Biochemist: The target is the ribonuclease P protein component from a Planctomycetota bacterium.

Target sequence: MTSETTNQCLPRNVQLRSKRDYADVYANGVRVRGKYMRIVAAPTTKEVGARMGLSVGRKFESSAVSRNRVRRVLREAFRLQRHQLPALDLILIPNARGRSYRTPIIEDELLQLCADAWSKIEQG

Starting minibinder sequence: SSEEEAEREHRRLMEETADKMRARAAAAGPSSDELEMLEEFVSDFKDLMMEMLANGEDDDDDDQ

In silico complex, binder last:
Amino acid sequence: MTSETTNQCLPRNVQLRSKRDYADVYANGVRVRGKYMRIVAAPTTKEVGARMGLSVGRKFESSAVSRNRVRRVLREAFRLQRHQLPALDLILIPNARGRSYRTPIIEDELLQLCADAWSKIEQG
Amino acid sequence: SSEEEAEREHRRLMEETADKMRARAAAAGPSSDELEMLEEFVSDFKDLMMEMLANGEDDDDDDQ
Repeated sequence: MTSETTNQCLPRNVQLRSKRDYADVYANGVRVRGKYMRIVAAPTTKEVGARMGLSVGRKFESSAVSRNRVRRVLREAFRLQRHQLPALDLILIPNARGRSYRTPIIEDELLQLCADAWSKIEQG
Repeated sequence: SSEEEAEREHRRLMEETADKMRARAAAAGPSSDELEMLEEFVSDFKDLMMEMLANGEDDDDDDQ
């Protein structure tokens, strides 16, 4: 029953949608950096658990097709791991232009960066 | 016009948020690495906000 468990799209209620959502996370969140991406993370105000937004701009990659491919990998990594993440609002920002973004690698980095962010939030 | 006012409010939110990011980092007494990282995030945020303005997607009034 793998097709049922892999839902073709990420639920909308775990996605940051408005510019105000993004602004609040950027203004209040902690910042951590990894090899493939950097993230901004703030404690979520929603009961759904972790939520994510993406910031994949033209400075990272000028090709729209290539940007969409990276967005897909980042979103898939989040979809697969989201139930294991702390209750954070996240903005994922790729920073390794020219590297191959592969879902298993991004899953591992996402888990590590979220743990690092949670540790920063707990330390105040 | 209402479009011009919406654009001004969008840019105001962008700049106010960037200012909040900088003020929070300054209050924490950041290291030189933290300052470099901060400016990268501010740049990322502004790029995102300008893309939202150009594409017209961002505000969702799910609950009026």

Structural biologist: All structures and binding outcomes here are computed, and none has been measured.

Biochemist: The first candidate has L13->V and D47->P. Binder L13 rests against target K19 and A23, and D47 forms a salt bridge with target K59. Does it outperform our reference, the starting design?

Structural biologist: No, it is predicted to underperform. V13 meets target R20 instead, P47 has no lasting contact, and the binder shifts, gaining salt bridges elsewhere but losing hydrogen bonds. Proline removes a useful charge and probably distorts the second helix, though either edit could be responsible.

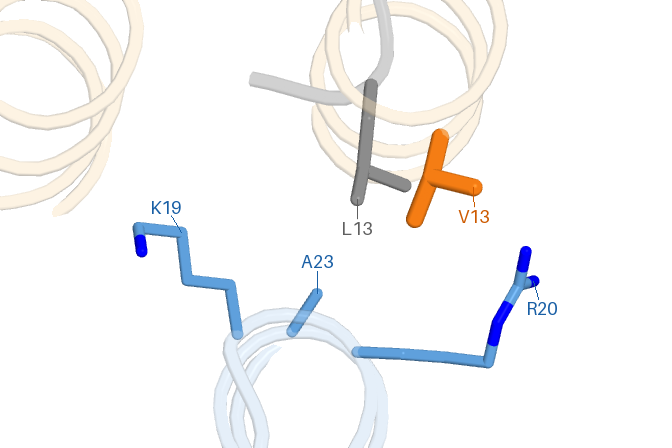
L13->V beside target K19, R20 and A23, with the old side chain gray, the new one orange and target residues blue. Only one of the repeated predictions is pictured each time, with dashes for its possible hydrogen bonds; the description keeps to bonds found in a majority of the models.

Biochemist: Binder R24 hydrogen-bonds to the backbone of target N28 and G29, while F45 lies against target A23 and Y26. What do R24->S and F45->L do to the interaction?

Structural biologist: Nothing notable; the modelled interaction holds, and the reference stays. S24 only grazes target R31, and L45 keeps target Y26. New contacts around target K59 may offset the losses.

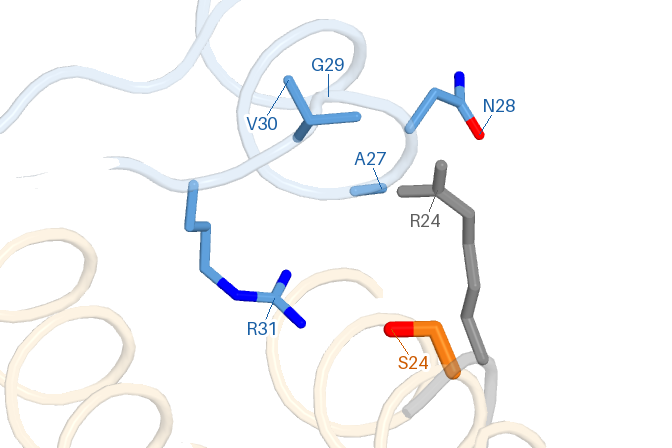
R24->S near target N28, G29 and R31.

Biochemist: Could E34->F, F45->Y, D47->F and D59->N boost affinity? Binder E34 brushes target R31, F45 meets target A23 and Y26, D47 pairs with target K59, and D59 has no regular partner.

Structural biologist: No, they are predicted to reduce binding. The binder shifts, leaving F34 and Y45 with faint contacts and N59 with none. F47 reaches target G57 but cannot form a salt bridge, which may be part of the cost.

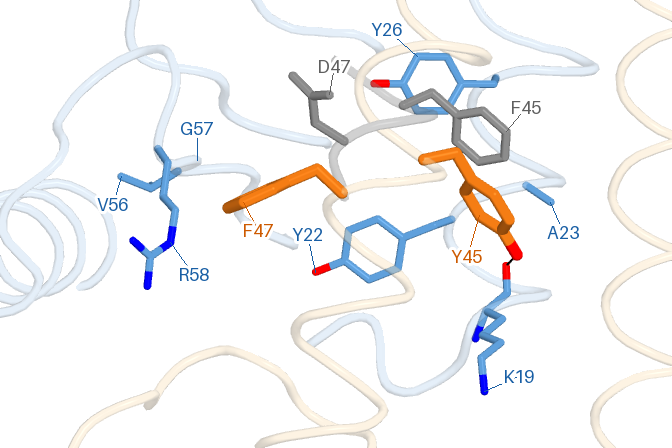
F45->Y and D47->F with target K19, A23, Y26 and G57.

Biochemist: Binder S43 hydrogen-bonds to target K59, and D44 pairs with target R38 and touches I93. How would S43->E and D44->H affect complex formation?

Structural biologist: They are predicted to leave it unaffected. H44 keeps target I93 but loses the salt bridge, while E43 forms one with target K59, and binder D63 another with target R75. These exchanges plausibly cancel out.

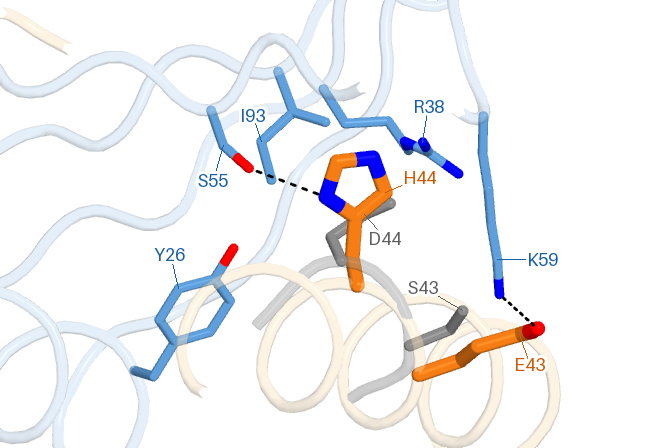
D44->H and S43->E with target R38, K59 and I93.

Biochemist: Is L13->F with F45->L deleterious? Binder L13 sits against target K19 and A23, and F45 against target A23 and Y26.

Structural biologist: Yes, it is predicted to be deleterious. F13 keeps the same partners and L45 keeps target Y26, but binder T17 loses target A27. Since F45->L was tolerated in another pairing, I suspect the bulkier ring at 13 fits poorly.

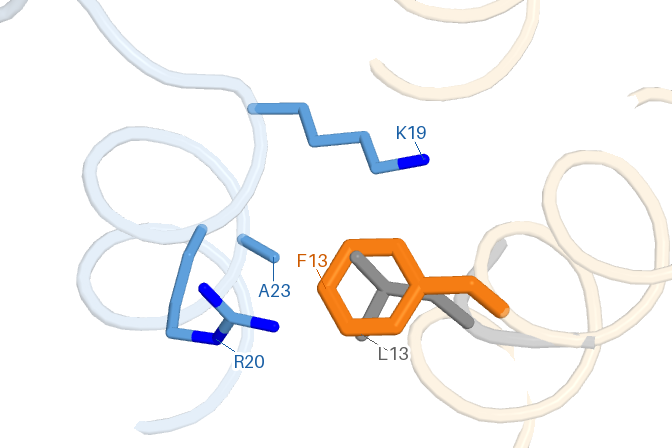
L13->F beside target K19, R20 and A23.

Biochemist: Can I order R24->L with A25->D without worrying about losing binding? Binder R24 bonds to the target backbone at N28 and G29, and A25 skims target R31.

Structural biologist: No, predicted binding drops. L24 only brushes target A27, although D25 gains a salt bridge to target R31. Serine also gave up those backbone bonds without a net penalty, so their loss alone doesn't explain this.

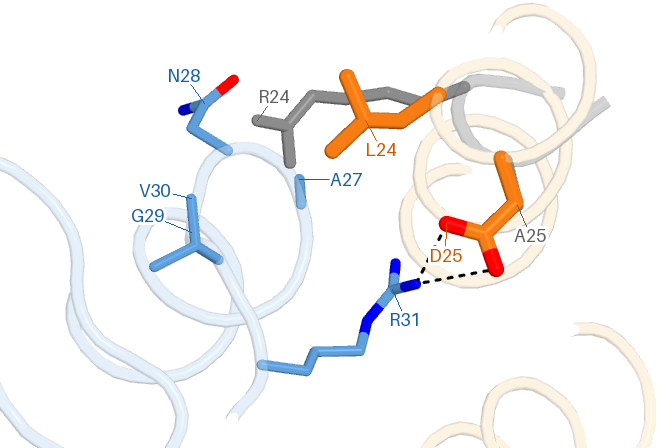
R24->L and A25->D with target A27, N28, G29 and R31.

Biochemist: Next come L13->D, M21->Y, D44->E and M52->E. On the target, the old residues respectively touch K19 and A23; Y26; R38 and I93; and K19 and Y22. Does this candidate outperform the reference?

Structural biologist: No, it is predicted to underperform by a wide margin. No reliable binding arrangement emerges, so there are no new contacts to read. Charging two hydrophobic contact residues may undermine the interface, but no single edit can be blamed.

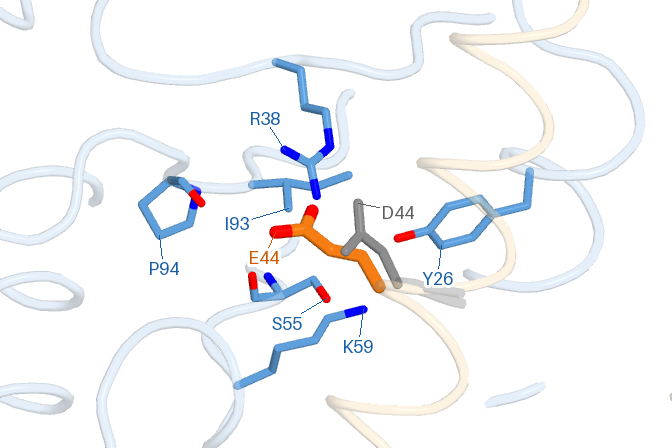
D44->E near target R38, K59 and I93, with the candidate laid onto the reference pose.

Biochemist: What do K20->R, E34->S, E51->P and D62->E do to the interaction? Binder K20 rests on target A27, E34 and E51 graze target R31 and R58 respectively, and D62 pairs with target R17.

Structural biologist: They loosen it in the prediction. Binder R20 keeps target A27 and adds a hydrogen bond to N28, but the other new residues make no lasting contact. Proline within the second helix is a likely culprit, since it interrupts backbone hydrogen bonding.

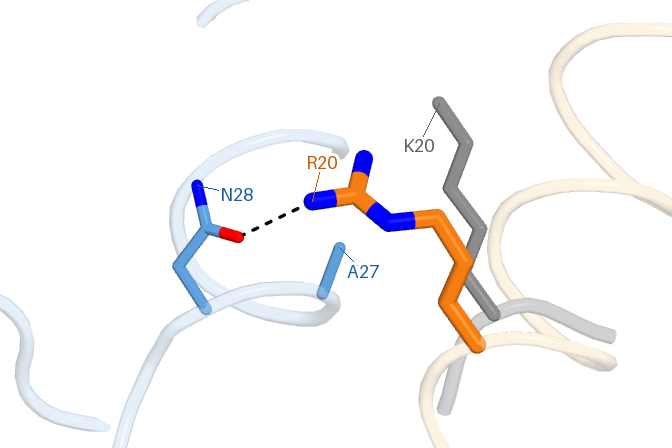
K20->R beside target A27 and N28.

Biochemist: Could E34->D, L38->F, D58->S and D60->N boost affinity? Binder E34 and L38 skim target R31; in the tail, D58 has no regular partner and D60 brushes target R17.

Structural biologist: No, binding is expected to stay level. D34 loses contact and F38 remains marginal. S58 meets target R17, and N60 hydrogen-bonds to the backbone of target L16 and M52. Pinning a flexible tail may cost as much as these contacts return.

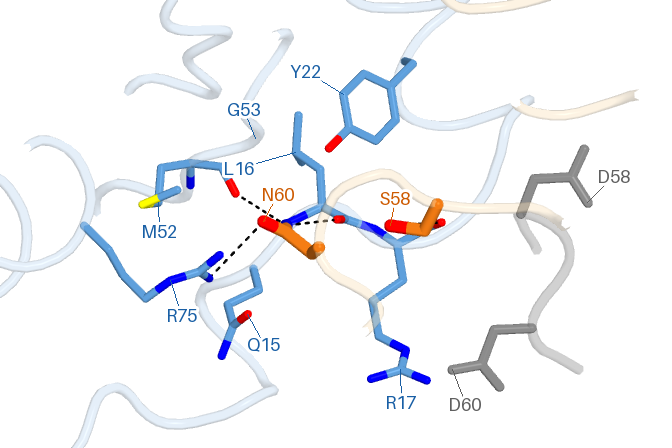
D60->N and D58->S with target L16, R17 and M52, the old binder laid onto the new pose.

Biochemist: Predict the effect of H10->N, F45->Y, L48->A and D60->E on complex formation. Binder H10 hydrogen-bonds to target K19, F45 meets target A23 and Y26, L48 touches target Y22, and D60 grazes target R17.

Structural biologist: Complex formation is predicted to be disfavoured. N10 touches target K19 without the hydrogen bond, Y45 keeps its partners, A48 meets target Y22 and S55, and E60 pairs with target R17. Alanine's smaller hydrophobic surface or tyrosine's added hydroxyl might outweigh the new salt bridge.

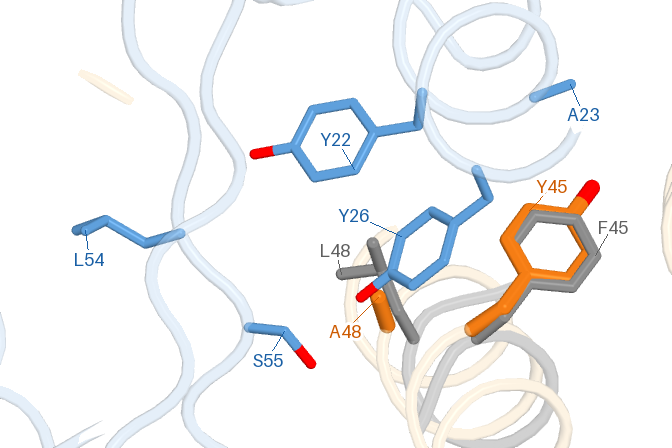
L48->A and F45->Y with target Y22, A23, Y26 and S55.

Biochemist: Is L13->D with D58->M deleterious? Binder L13 lies against target K19 and A23, while D58 has no settled contact.

Structural biologist: Yes, the prediction is deleterious. M58 reaches target Y22, but D13 loses contact. Every candidate replacing L13 has fared worse, suggesting that leucine's size and nonpolar character suit alanine and the hydrocarbon stretch of lysine.

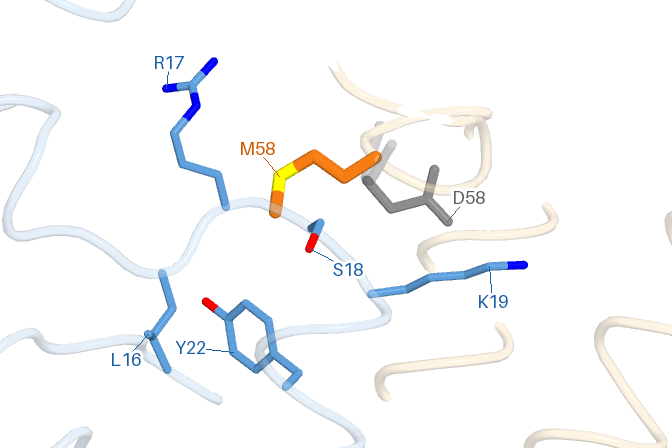
D58->M near target R17, K19 and Y22.

Biochemist: Can I order F41->L with D62->G without losing binding? Binder F41 nestles among target Y26, R31, R38, I39, V40 and I93, and D62 pairs with target R17.

Structural biologist: Yes, predicted binding holds steady, and the starting design remains the reference. L41 retains only target R31 and V40, and G62 has no lasting contact. The contacts don't explain this tolerance; perhaps leucine covers enough of the patch and the tail's salt bridge adds little.

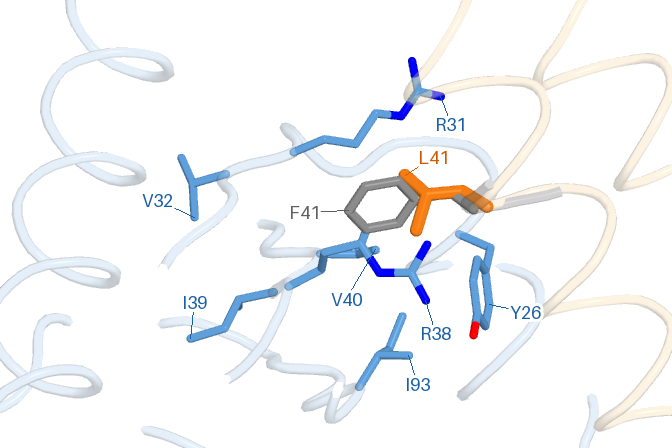
F41->L among target Y26, R31, R38, V40 and I93.

Biochemist: Does a candidate with H10->T, E34->D, F41->Y and D58->P outperform the reference? Binder H10 hydrogen-bonds to target K19, E34 skims target R31, F41 covers that patch around target V40, and D58 lacks a partner.

Structural biologist: Yes, it is predicted to outperform, and all four edits enter the new reference. T10 still touches target K19, D34 makes no lasting contact, and Y41 lies against target R31, R38, V40 and I93. P58 meets target Y22, and binder M52 gains target S18. Proline may steady the tail, and tyrosine may suit a hydrophobic patch edged by arginines, but neither effect is isolated.

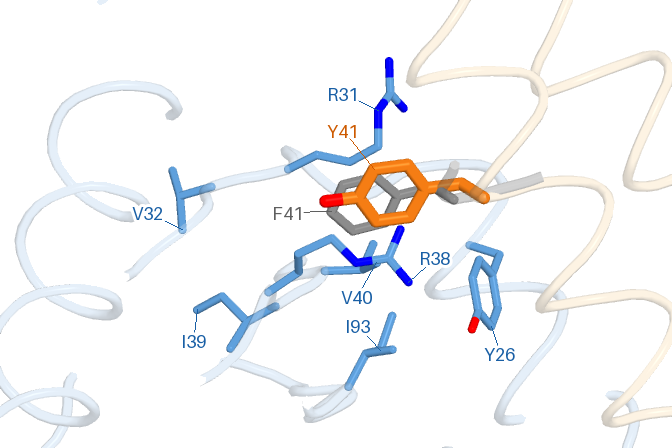
F41->Y among target R31, R38, V40 and I93.

Biochemist: In this reference, binder S43 hydrogen-bonds to target K59 and E57 leans on target R17. What do S43->E and E57->V do?

Structural biologist: Nothing notable; the computed interaction holds, and neither edit is kept. V57 still meets target R17, E43 only brushes target K59, and binder M52 loses target S18. The serine's hydrogen bond seems dispensable.

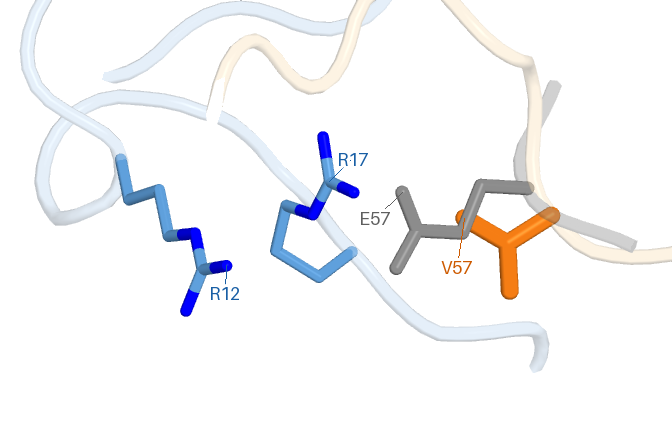
E57->V near target R12 and R17.

Biochemist: Could M49->L with E57->V boost affinity? Binder M49 touches target K19 and Y22, and E57 rests against target R17.

Structural biologist: No, predicted binding stays level, so the reference stands. L49 keeps target K19 but loses Y22, and V57 keeps target R17. Other binder residues probably cover that tyrosine well enough.

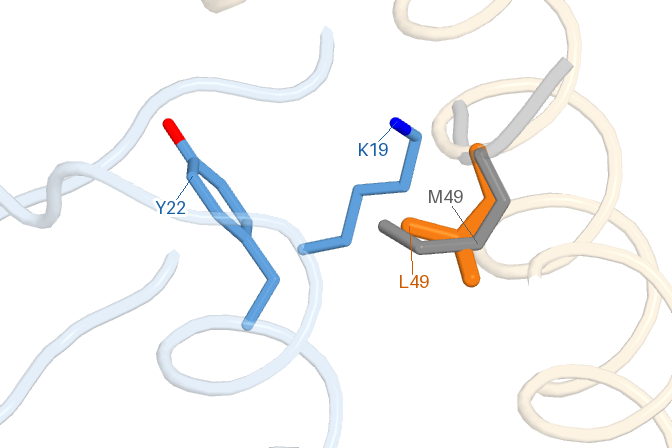
M49->L beside target K19 and Y22.

Biochemist: What do you predict for complex formation with P30->A and E36->A? Binder P30 is in the loop between the helices and E36 in the second helix; neither consistently touches the target.

Structural biologist: Complex formation is predicted to be favoured, and both edits are kept. Neither alanine makes a lasting contact, but binder L38 now settles against target R31. The benefit may be indirect, through the loop's shape or alanine's preference for helices.

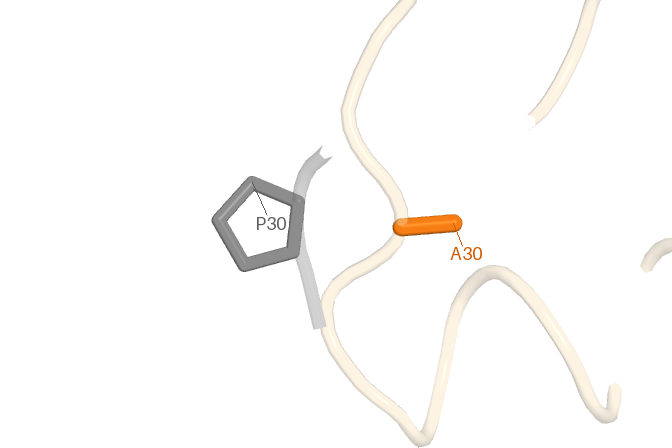
P30->A, with no target residue close enough to be drawn.

Biochemist: Which design is best overall?

Structural biologist: That last candidate, which is predicted to bind far better than the start. It carries H10->T, P30->A, E34->D, E36->A, F41->Y and D58->P.

Final sequence: SSEEEAERETRRLMEETADKMRARAAAAGASSDDLAMLEEYVSDFKDLMMEMLANGEPDDDDDQ

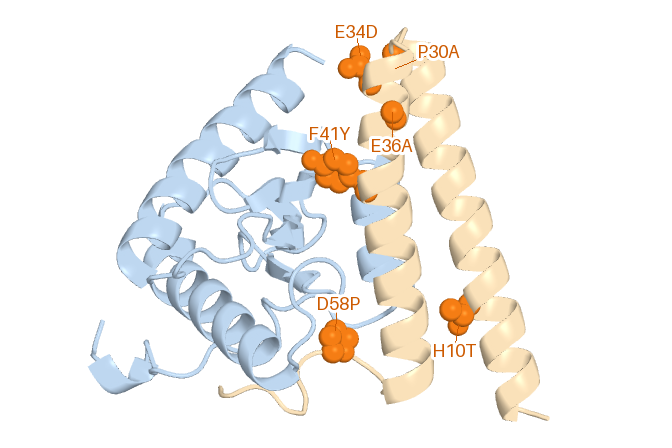
The whole final complex, with the target pale blue, the binder pale orange and side chains that differ from the start as orange spheres.

Biochemist: So what does this target want from a binder?

Structural biologist: The predictions favour a hydrophobic face, made of binder L13, M21, F45, L48, M49 and M52, against the target helix bearing K19, Y22, A23 and Y26. Leucine looks preferred at 13 and is tolerated at 45 and 49. Binder position 41 suits a sizeable, mostly nonpolar side chain over target V40 and its neighbours, with tyrosine in the best design.

Around that face, they favour acids opposite the target's positive charges: binder E40, D44 and D47 engage target R33, R38 and K59, while binder E16, E51 and E57 pair with target R20, R71 and R17 respectively. An extra salt bridge does not guarantee a gain, however.

Because edits always come in groups, the cautions are inferences. The predictions favour keeping D47 and L48, and avoiding tyrosine at 45, charges on the hydrophobic face, and proline within the second helix, although proline is accommodated in the tail at 58.